Target, IPExxxVDY family protein (possibly one domain of it): MNKKVLKFEIDLDFVLLAITSSLKDYRLCYMVNRDLNFNFVKSEDLFLHPLHGEAPSYFSFYKYCWESSETEFYLISNKGSEGYLIPEMNKTDYLLMIKNYIDVNDLEDIVLRLNRIPEIVAAVKVDPKKIKSRENLLF
Starting binder, a 94-residue minibinder: GVEEILGMLDEEDLRQMAEFRREQFAQFRRERAERLGEPEDDEDLEYQLPHLLVQWLQQNRPEVMEAIADGEQTDEVLQELGELVRAEAARQEQ

The two are predicted to dock like this:
Amino acid sequence: MNKKVLKFEIDLDFVLLAITSSLKDYRLCYMVNRDLNFNFVKSEDLFLHPLHGEAPSYFSFYKYCWESSETEFYLISNKGSEGYLIPEMNKTDYLLMIKNYIDVNDLEDIVLRLNRIPEIVAAVKVDPKKIKSRENLLF
Amino acid sequence: GVEEILGMLDEEDLRQMAEFRREQFAQFRRERAERLGEPEDDEDLEYQLPHLLVQWLQQNRPEVMEAIADGEQTDEVLQELGELVRAEAARQEQ
């Protein structure tokens, strides 16, 4: 019996999806909005100030919210001007972060619809606790 | 092609996109200044323009955005449109 499946759901602070796509950020955002009936809008880029005087890194950042459940969605580029937001995930092009409550059926539908977009190679749920650089997602 | 898609937009569309550009750039500068606790700067934000063009078109002229997205020349159309919007923004400042 699958006792382990229940334990994974208890530990999530937020839900994180890793998206592989060669699309430019504004094209991916358009496709996601169109195909999921979302309304991501552009916000100022996320900013990482690196250690030891390296140039800062900027990452495209889009926001959307389901008002009724206060579910917050963030679409974020993983490759920026000077490097990766999450360097240990260097094969991931974009991250979709979901904060606050989301029903499991809605999450499954989001993952399914993302994977139906032809220009998305894969969209998969990842465990945020296994990401060493997850401090870069605290905004 | 590119000329056919751009022909779907009129002068009022360009004026509204130029206004939207100005408003969004101002908003981005305010957000950065607040986050950093610094005065607003005049950093060049033109690299953001393709995002804003797609956003405006999807919200206001979705049939045009669909035509752009279905074609093979999406980035070229957005670059050319960006040049037209920048020219209109400059005209509005006169």

The binder covers a patch built from a target helix (D25, Y26, R27, Y30, M31, N33, R34), the loop after it (N39 to D45) and the strand residues L46, F47 and Y62, with K24, H49 and S60 at the edges. Binder helix 2 lies along K42 to F47. Helix 3 runs through the middle, reaching Y26, Y30, N33 and the K42 loop. Helix 4 meets Y30, and helix 5 meets K24, Y26 and R27.

All structures and outcomes here are computed, not measured: each effect comes from comparing a structure prediction model's view of the interface before and after a change. The template is the best design so far, and each mutant is compared with it.

## Mutant 1: H51D

The substitution is H51D, in the middle of binder helix 3. In the template, H51 contacts target residues D25, Y26 and K42 and hydrogen-bonds to Y62. The mutant is predicted to bind far worse, so the template stays as it was. No reliable placement emerges for D51, so its new contacts cannot be read. A likely factor is the loss of the histidine ring, since aspartate is smaller and has no aromatic surface to offer Y26.

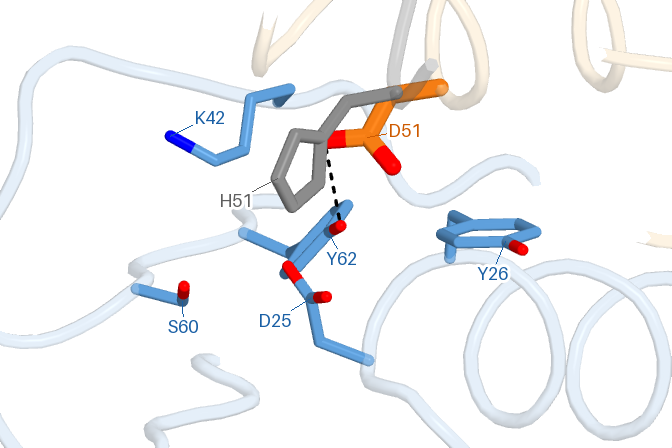
Close-up of H51D with target residues D25, Y26, K42, S60 and Y62; the old side chain is gray, the new one orange and the target's residues blue. Throughout, dashed lines are the polar contacts of just the one model drawn; a bond that most other predictions lack is treated as absent in the text.

## Mutant 2: D75I

D75I changes an acidic residue on binder helix 5. D75 forms a salt bridge with the target's K24 and hydrogen-bonds to Y26. Predicted binding is far weaker with isoleucine, and the template is kept. The model gives no dependable position for I75. The probable reason is simple: isoleucine has neither the charge to pair with K24 nor a polar group to bond with Y26.

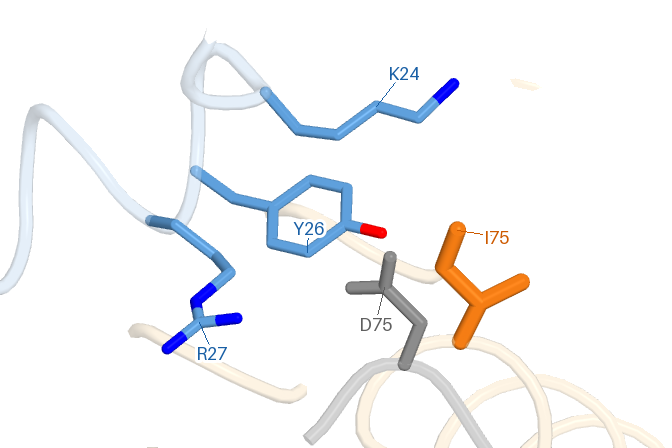
Close-up of D75I with target residues K24, Y26 and R27.

## Mutant 3: V54I

V54 sits on binder helix 3 against the target's Y26 and Y30. The substitution V54I adds one carbon to a side chain that stays nonpolar. The mutant ranks worse than the template, which is retained. I54 still touches both tyrosines, but nearby Q58 loses its hydrogen bond to the backbone of Y30. Perhaps the larger side chain fits less easily here and disturbs its neighbor.

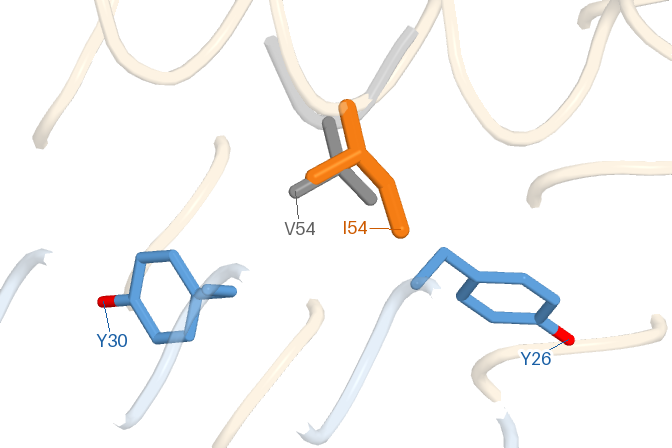
Close-up of V54I with target residues Y26 and Y30.

## Mutant 4: M65Q and L78Y

This mutant carries two substitutions, M65Q on binder helix 4 and L78Y on helix 5. M65 rests against the target's Y30, and L78 against Y26. Together the changes are predicted to impair binding severely, and the template does not change. Q65 still meets Y30 and Y78 still meets Y26, while Q58 again loses its hydrogen bond to the backbone of Y30. The listed contacts explain little of so large a drop, and the two substitutions cannot be judged separately.

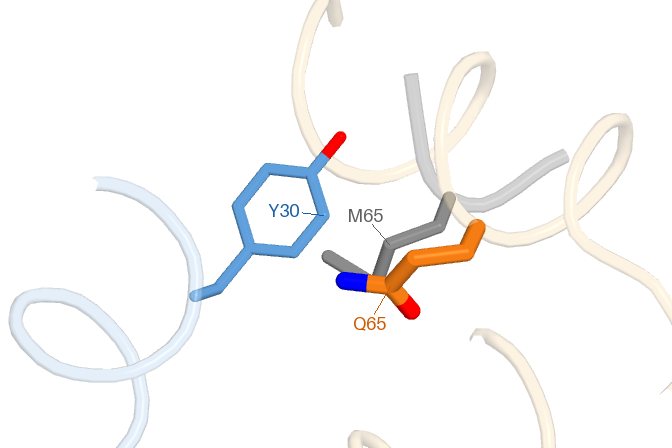
Close-up of M65Q with target residue Y30.

## Mutant 5: Q58K

Q58, on binder helix 3, hydrogen-bonds to the backbone of the target's Y30 and to the side chain of N33, and also lies against Y30. Q58K replaces its neutral amide with a positive charge. Predicted affinity decreases greatly, leaving the template in place. K58 has no trustworthy pose, so its contacts remain unknown. The loss of the amide that served both hydrogen bonds is a plausible cause.

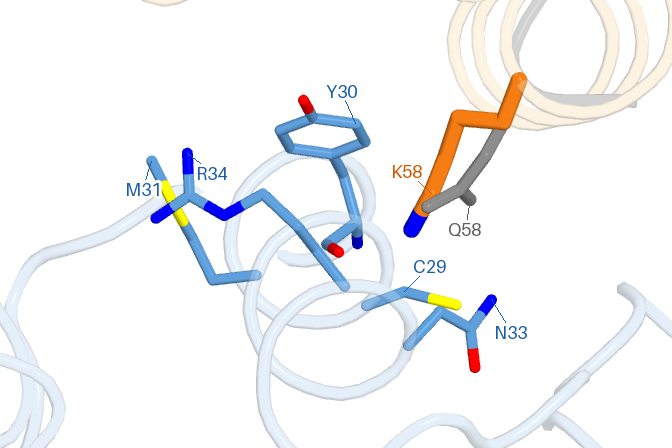
Close-up of Q58K, laid onto the earlier design's pose, with target residues C29, Y30, M31, N33 and R34.

## Mutant 6: Q48L

Q48L puts a nonpolar side chain on binder helix 3 where Q48 hydrogen-bonds to the target's K42 and D45. Predicted binding is about the same, so the template keeps its glutamine. L48 lies against K42. Around it, Y47 trades its hydrogen bond with D45 for simple contact, F28 loses touch with K42, and E31 loses its hydrogen bond to the backbone of E44. The nonpolar contact may offset part of what is lost, though the contacts alone do not show why the balance is so even.

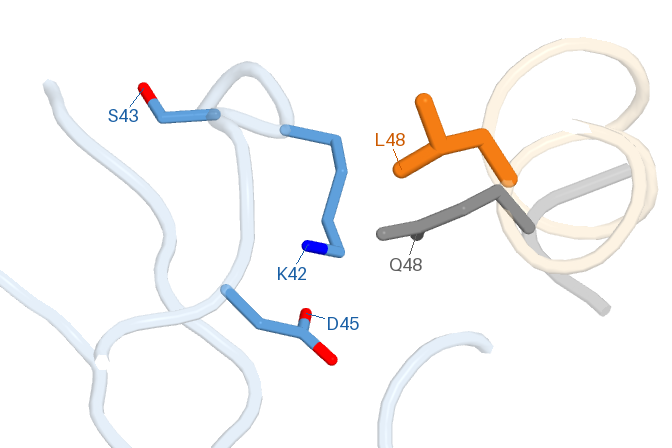
Close-up of Q48L with target residues K42, S43 and D45.

## Mutant 7: Q27R and R35Q

Two substitutions on binder helix 2 are made together, Q27R and R35Q. Q27 has no lasting contact with the target. R35 forms a salt bridge with the target's E44 and lies against F47. The pair is predicted to improve binding, and the mutant becomes the new template. R27 of the binder now hydrogen-bonds to the backbone of K42. Q35 gives up the salt bridge but hydrogen-bonds to the backbone of D45 and F47 and stays against F47. Nearby, R32 gains contact with F47 and Q48 a hydrogen bond to E44. The new backbone hydrogen bonds may outweigh the lost charge pair, but the gain cannot be assigned to either substitution.

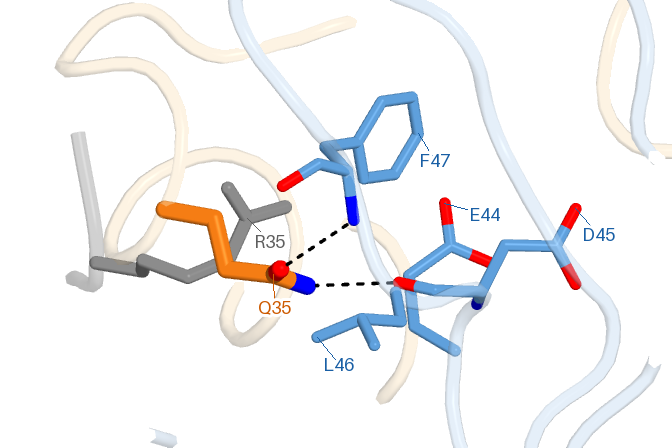
Close-up of R35Q with target residues E44, D45, L46 and F47.

## Mutant 8: F28Y and Q35E

Both substitutions, F28Y and Q35E, fall on binder helix 2. F28 lies against the target's K42, S43 and E44, while Q35 hydrogen-bonds to the backbone of D45 and F47. The mutant ranks far worse, and the template carries on unaltered. Neither new side chain is placed with confidence. Q35E brings a negative charge close to the acidic E44 and D45, which could repel it, but the share due to F28Y is unknown.

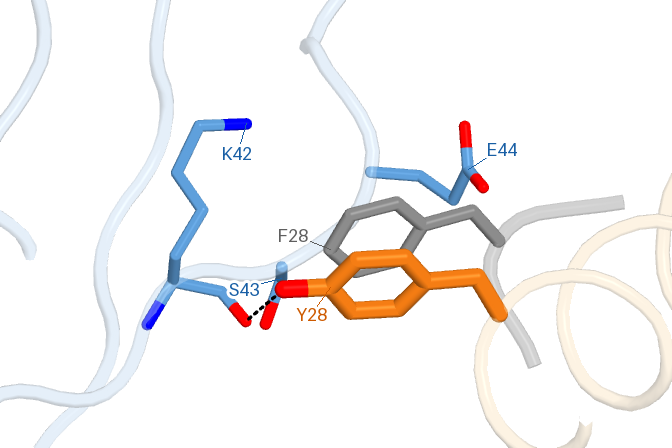
Close-up of F28Y with target residues K42, S43 and E44.

## Mutant 9: A69E

A69, on binder helix 4, makes a small contact with the target's Y30. A69E swaps it for a longer, negatively charged side chain. The mutant is predicted to bind better and is taken forward as the template. E69 keeps the contact with Y30 and adds a salt bridge with the target's R27. That pairing of opposite charges, where alanine had none to offer, is the likely source of the gain.

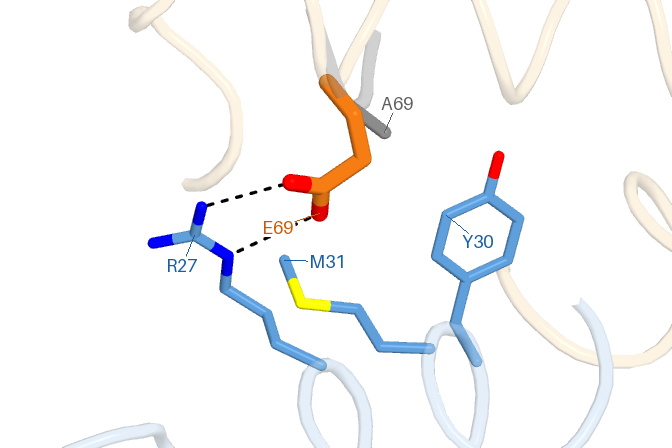
Close-up of A69E with target residues R27, Y30 and M31.

## Mutant 10: H51T and E66D

Here H51T on binder helix 3 is combined with E66D on helix 4. H51 touches the target's D25, Y26 and K42, while E66 only grazes Y30. Predicted binding is much weaker, and the template holds. Neither new residue has a clear pose. Threonine, like the aspartate tried earlier at position 51, lacks the histidine ring, which may matter beside Y26, though E66D could also contribute.

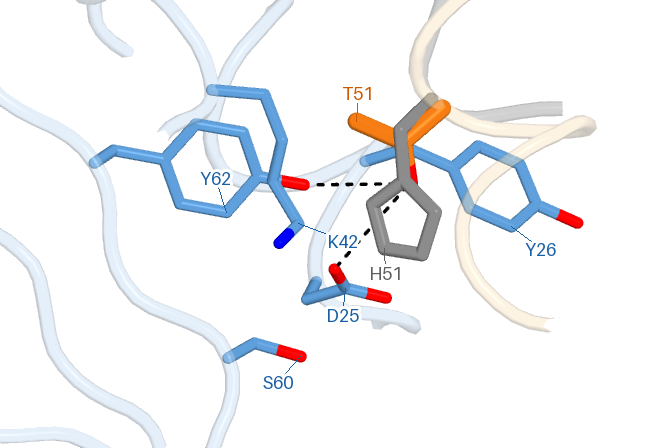
Close-up of H51T with target residues D25, Y26, K42, S60 and Y62.

## Mutant 11: R32N and Y47K

R32N shortens a side chain on binder helix 2 that contacts the target's E44 and F47. Y47K, on helix 3, replaces a tyrosine that hydrogen-bonds to D45. The double mutant is predicted to bind far worse, and the template remains. N32 makes only slight contact with E44, and K47 finds no lasting partner. Q35 also loses both of its backbone hydrogen bonds, and Q48 its bond to E44. Asparagine is shorter than arginine and uncharged, which probably weakens its hold on E44. The separate cost of Y47K is unresolved.

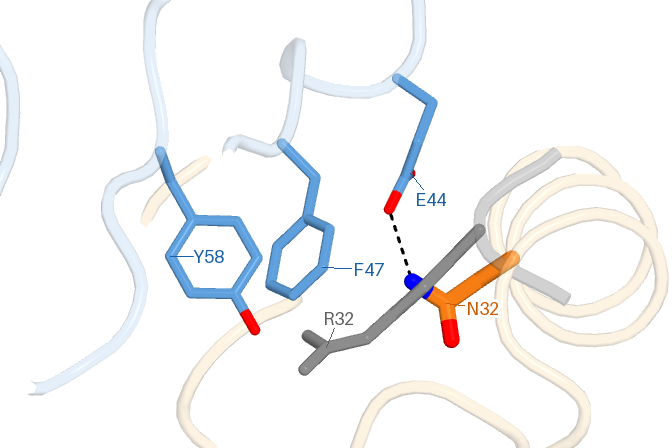
Close-up of R32N with target residues E44, F47 and Y58.

## Mutant 12: Q48I

Q48 now hydrogen-bonds to the target's K42 and E44, and Q48I removes that ability. Predicted affinity falls sharply, so glutamine stays in the template. I48 has only faint contact with K42 and E44. Y47 gains contact with D45, but E31 and Q35 each lose a backbone hydrogen bond and R32 loses F47. Isoleucine cannot replace the polar contacts. Leucine, equally unable to, had little net effect in the starting design, where it kept firmer contact with K42.

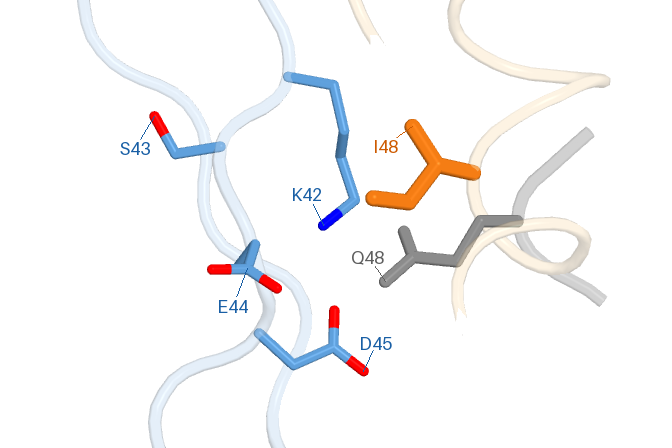
Close-up of Q48I with target residues K42, S43, E44 and D45.

## Mutant 13: F28H

F28H tests a smaller, more polar ring on binder helix 2, where F28 lies against the target's K42, S43 and E44. The mutant ranks far worse than the template, which is unchanged. H28 keeps only E44. The binder's R27 and E31 lose their hydrogen bonds to the backbone of K42 and E44, and R32 loses F47. Histidine probably covers this stretch less well than the larger, nonpolar phenylalanine.

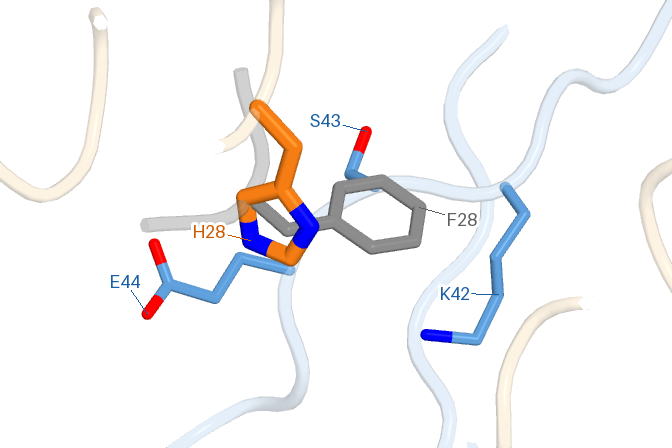
Close-up of F28H with target residues K42, S43 and E44.

## Mutant 14: F28Y and Q58F

F28Y on binder helix 2 is paired with Q58F on helix 3. F28 covers the target's K42, S43 and E44; Q58 hydrogen-bonds to the backbone of Y30 and to N33. Together they are predicted to weaken binding greatly, and neither is carried forward. Both new side chains lack a reliable pose. Phenylalanine cannot make the hydrogen bonds of Q58, a likely part of the loss, but the effect of F28Y is again not isolated.

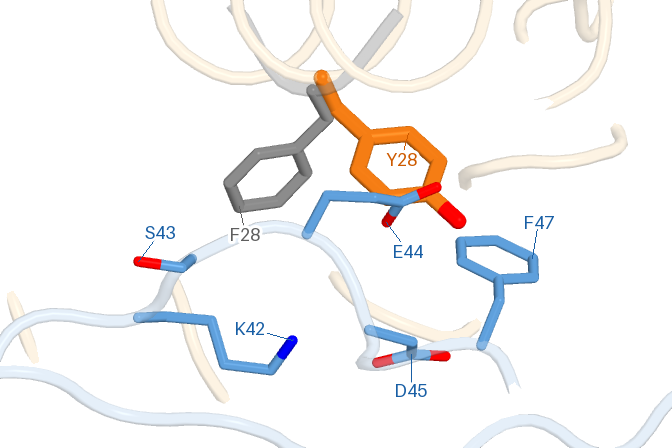
Close-up of F28Y, laid onto the earlier design's pose, with target residues K42, S43, E44, D45 and F47.

## Mutant 15: V54I

V54I is made again, now on the improved template, where V54 still lies against the target's Y26 and Y30. As before, the mutant is predicted to bind worse, and valine is kept. I54 touches the same two tyrosines, while Q58 loses its hydrogen bond to N33. The repeated result suggests that the extra carbon is poorly accommodated.

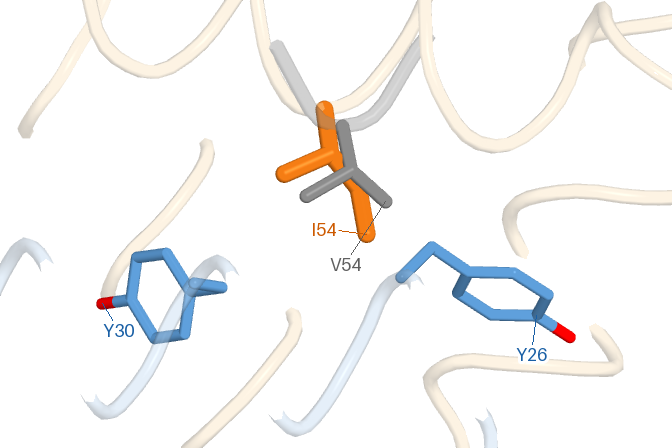
Close-up of V54I with target residues Y26 and Y30.

## Mutant 16: Q55F and L78A

Q55F on binder helix 3 is joined by L78A on helix 5. Q55 touches the target's V41 and hydrogen-bonds to the backbone of K42, and L78 lies against Y26. Predicted binding is far weaker, and the template stands. No confident placement is available for either residue. Phenylalanine cannot supply the hydrogen bond to K42, and alanine offers Y26 less surface; either loss, or both, may be responsible.

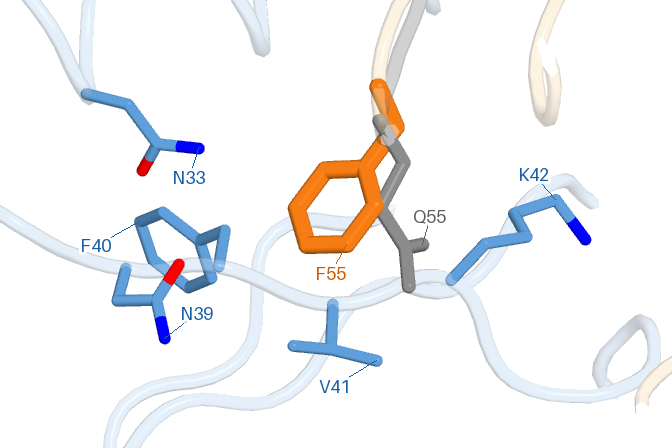
Close-up of Q55F, laid onto the earlier design's pose, with target residues N33, N39, F40, V41 and K42.

## Final design

The best design carries Q27R, R35Q and A69E, and is predicted to bind far better than the starting binder.

Final binder: GVEEILGMLDEEDLRQMAEFRREQFARFRRERAEQLGEPEDDEDLEYQLPHLLVQWLQQNRPEVMEAIEDGEQTDEVLQELGELVRAEAARQEQ

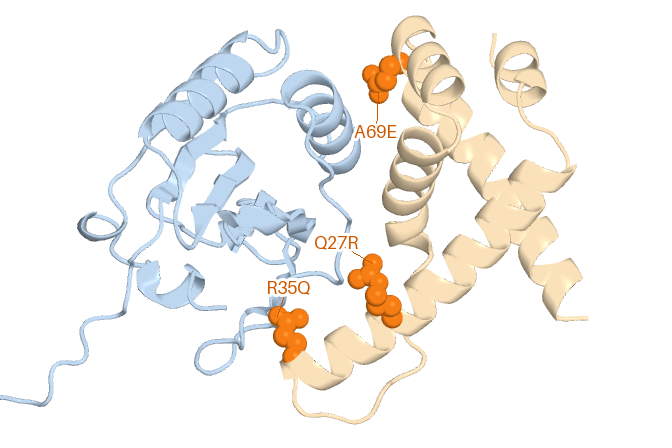
The whole final complex, with the target pale blue, the binder pale orange and the side chains that differ from the start as orange spheres.

## What this target wants from a binder

Along the target's K42 to F47 stretch, the predictions favor a nonpolar aromatic ring at binder position 28. Histidine alone is costly there, and tyrosine appears only in poor double mutants. Glutamine at 35 suits the exposed backbone of D45 and F47, and arginine at 27 can reach that of K42, although these two arrived together. Acid at 35 is best avoided so near E44 and D45, with the caution that it was tried only alongside F28Y.

In the center, position 58 favors glutamine, which serves both the Y30 backbone and N33. Position 54 favors valine over the slightly larger isoleucine, and position 51 favors histidine over smaller side chains without a ring. At 48, glutamine is the safer choice: leucine is tolerated in the starting design, but isoleucine is not in the later one.

At the K24 to Y30 end, the predictions favor acidic side chains facing basic target residues: D75 with K24, and E69 with R27. Nonpolar M65 and L78 lie against Y30 and Y26, but their replacements were tested only in combination, so their individual importance remains open. The broad lesson is to match charge at the basic edge, keep the amides that hydrogen-bond to the target, and avoid added bulk in the center.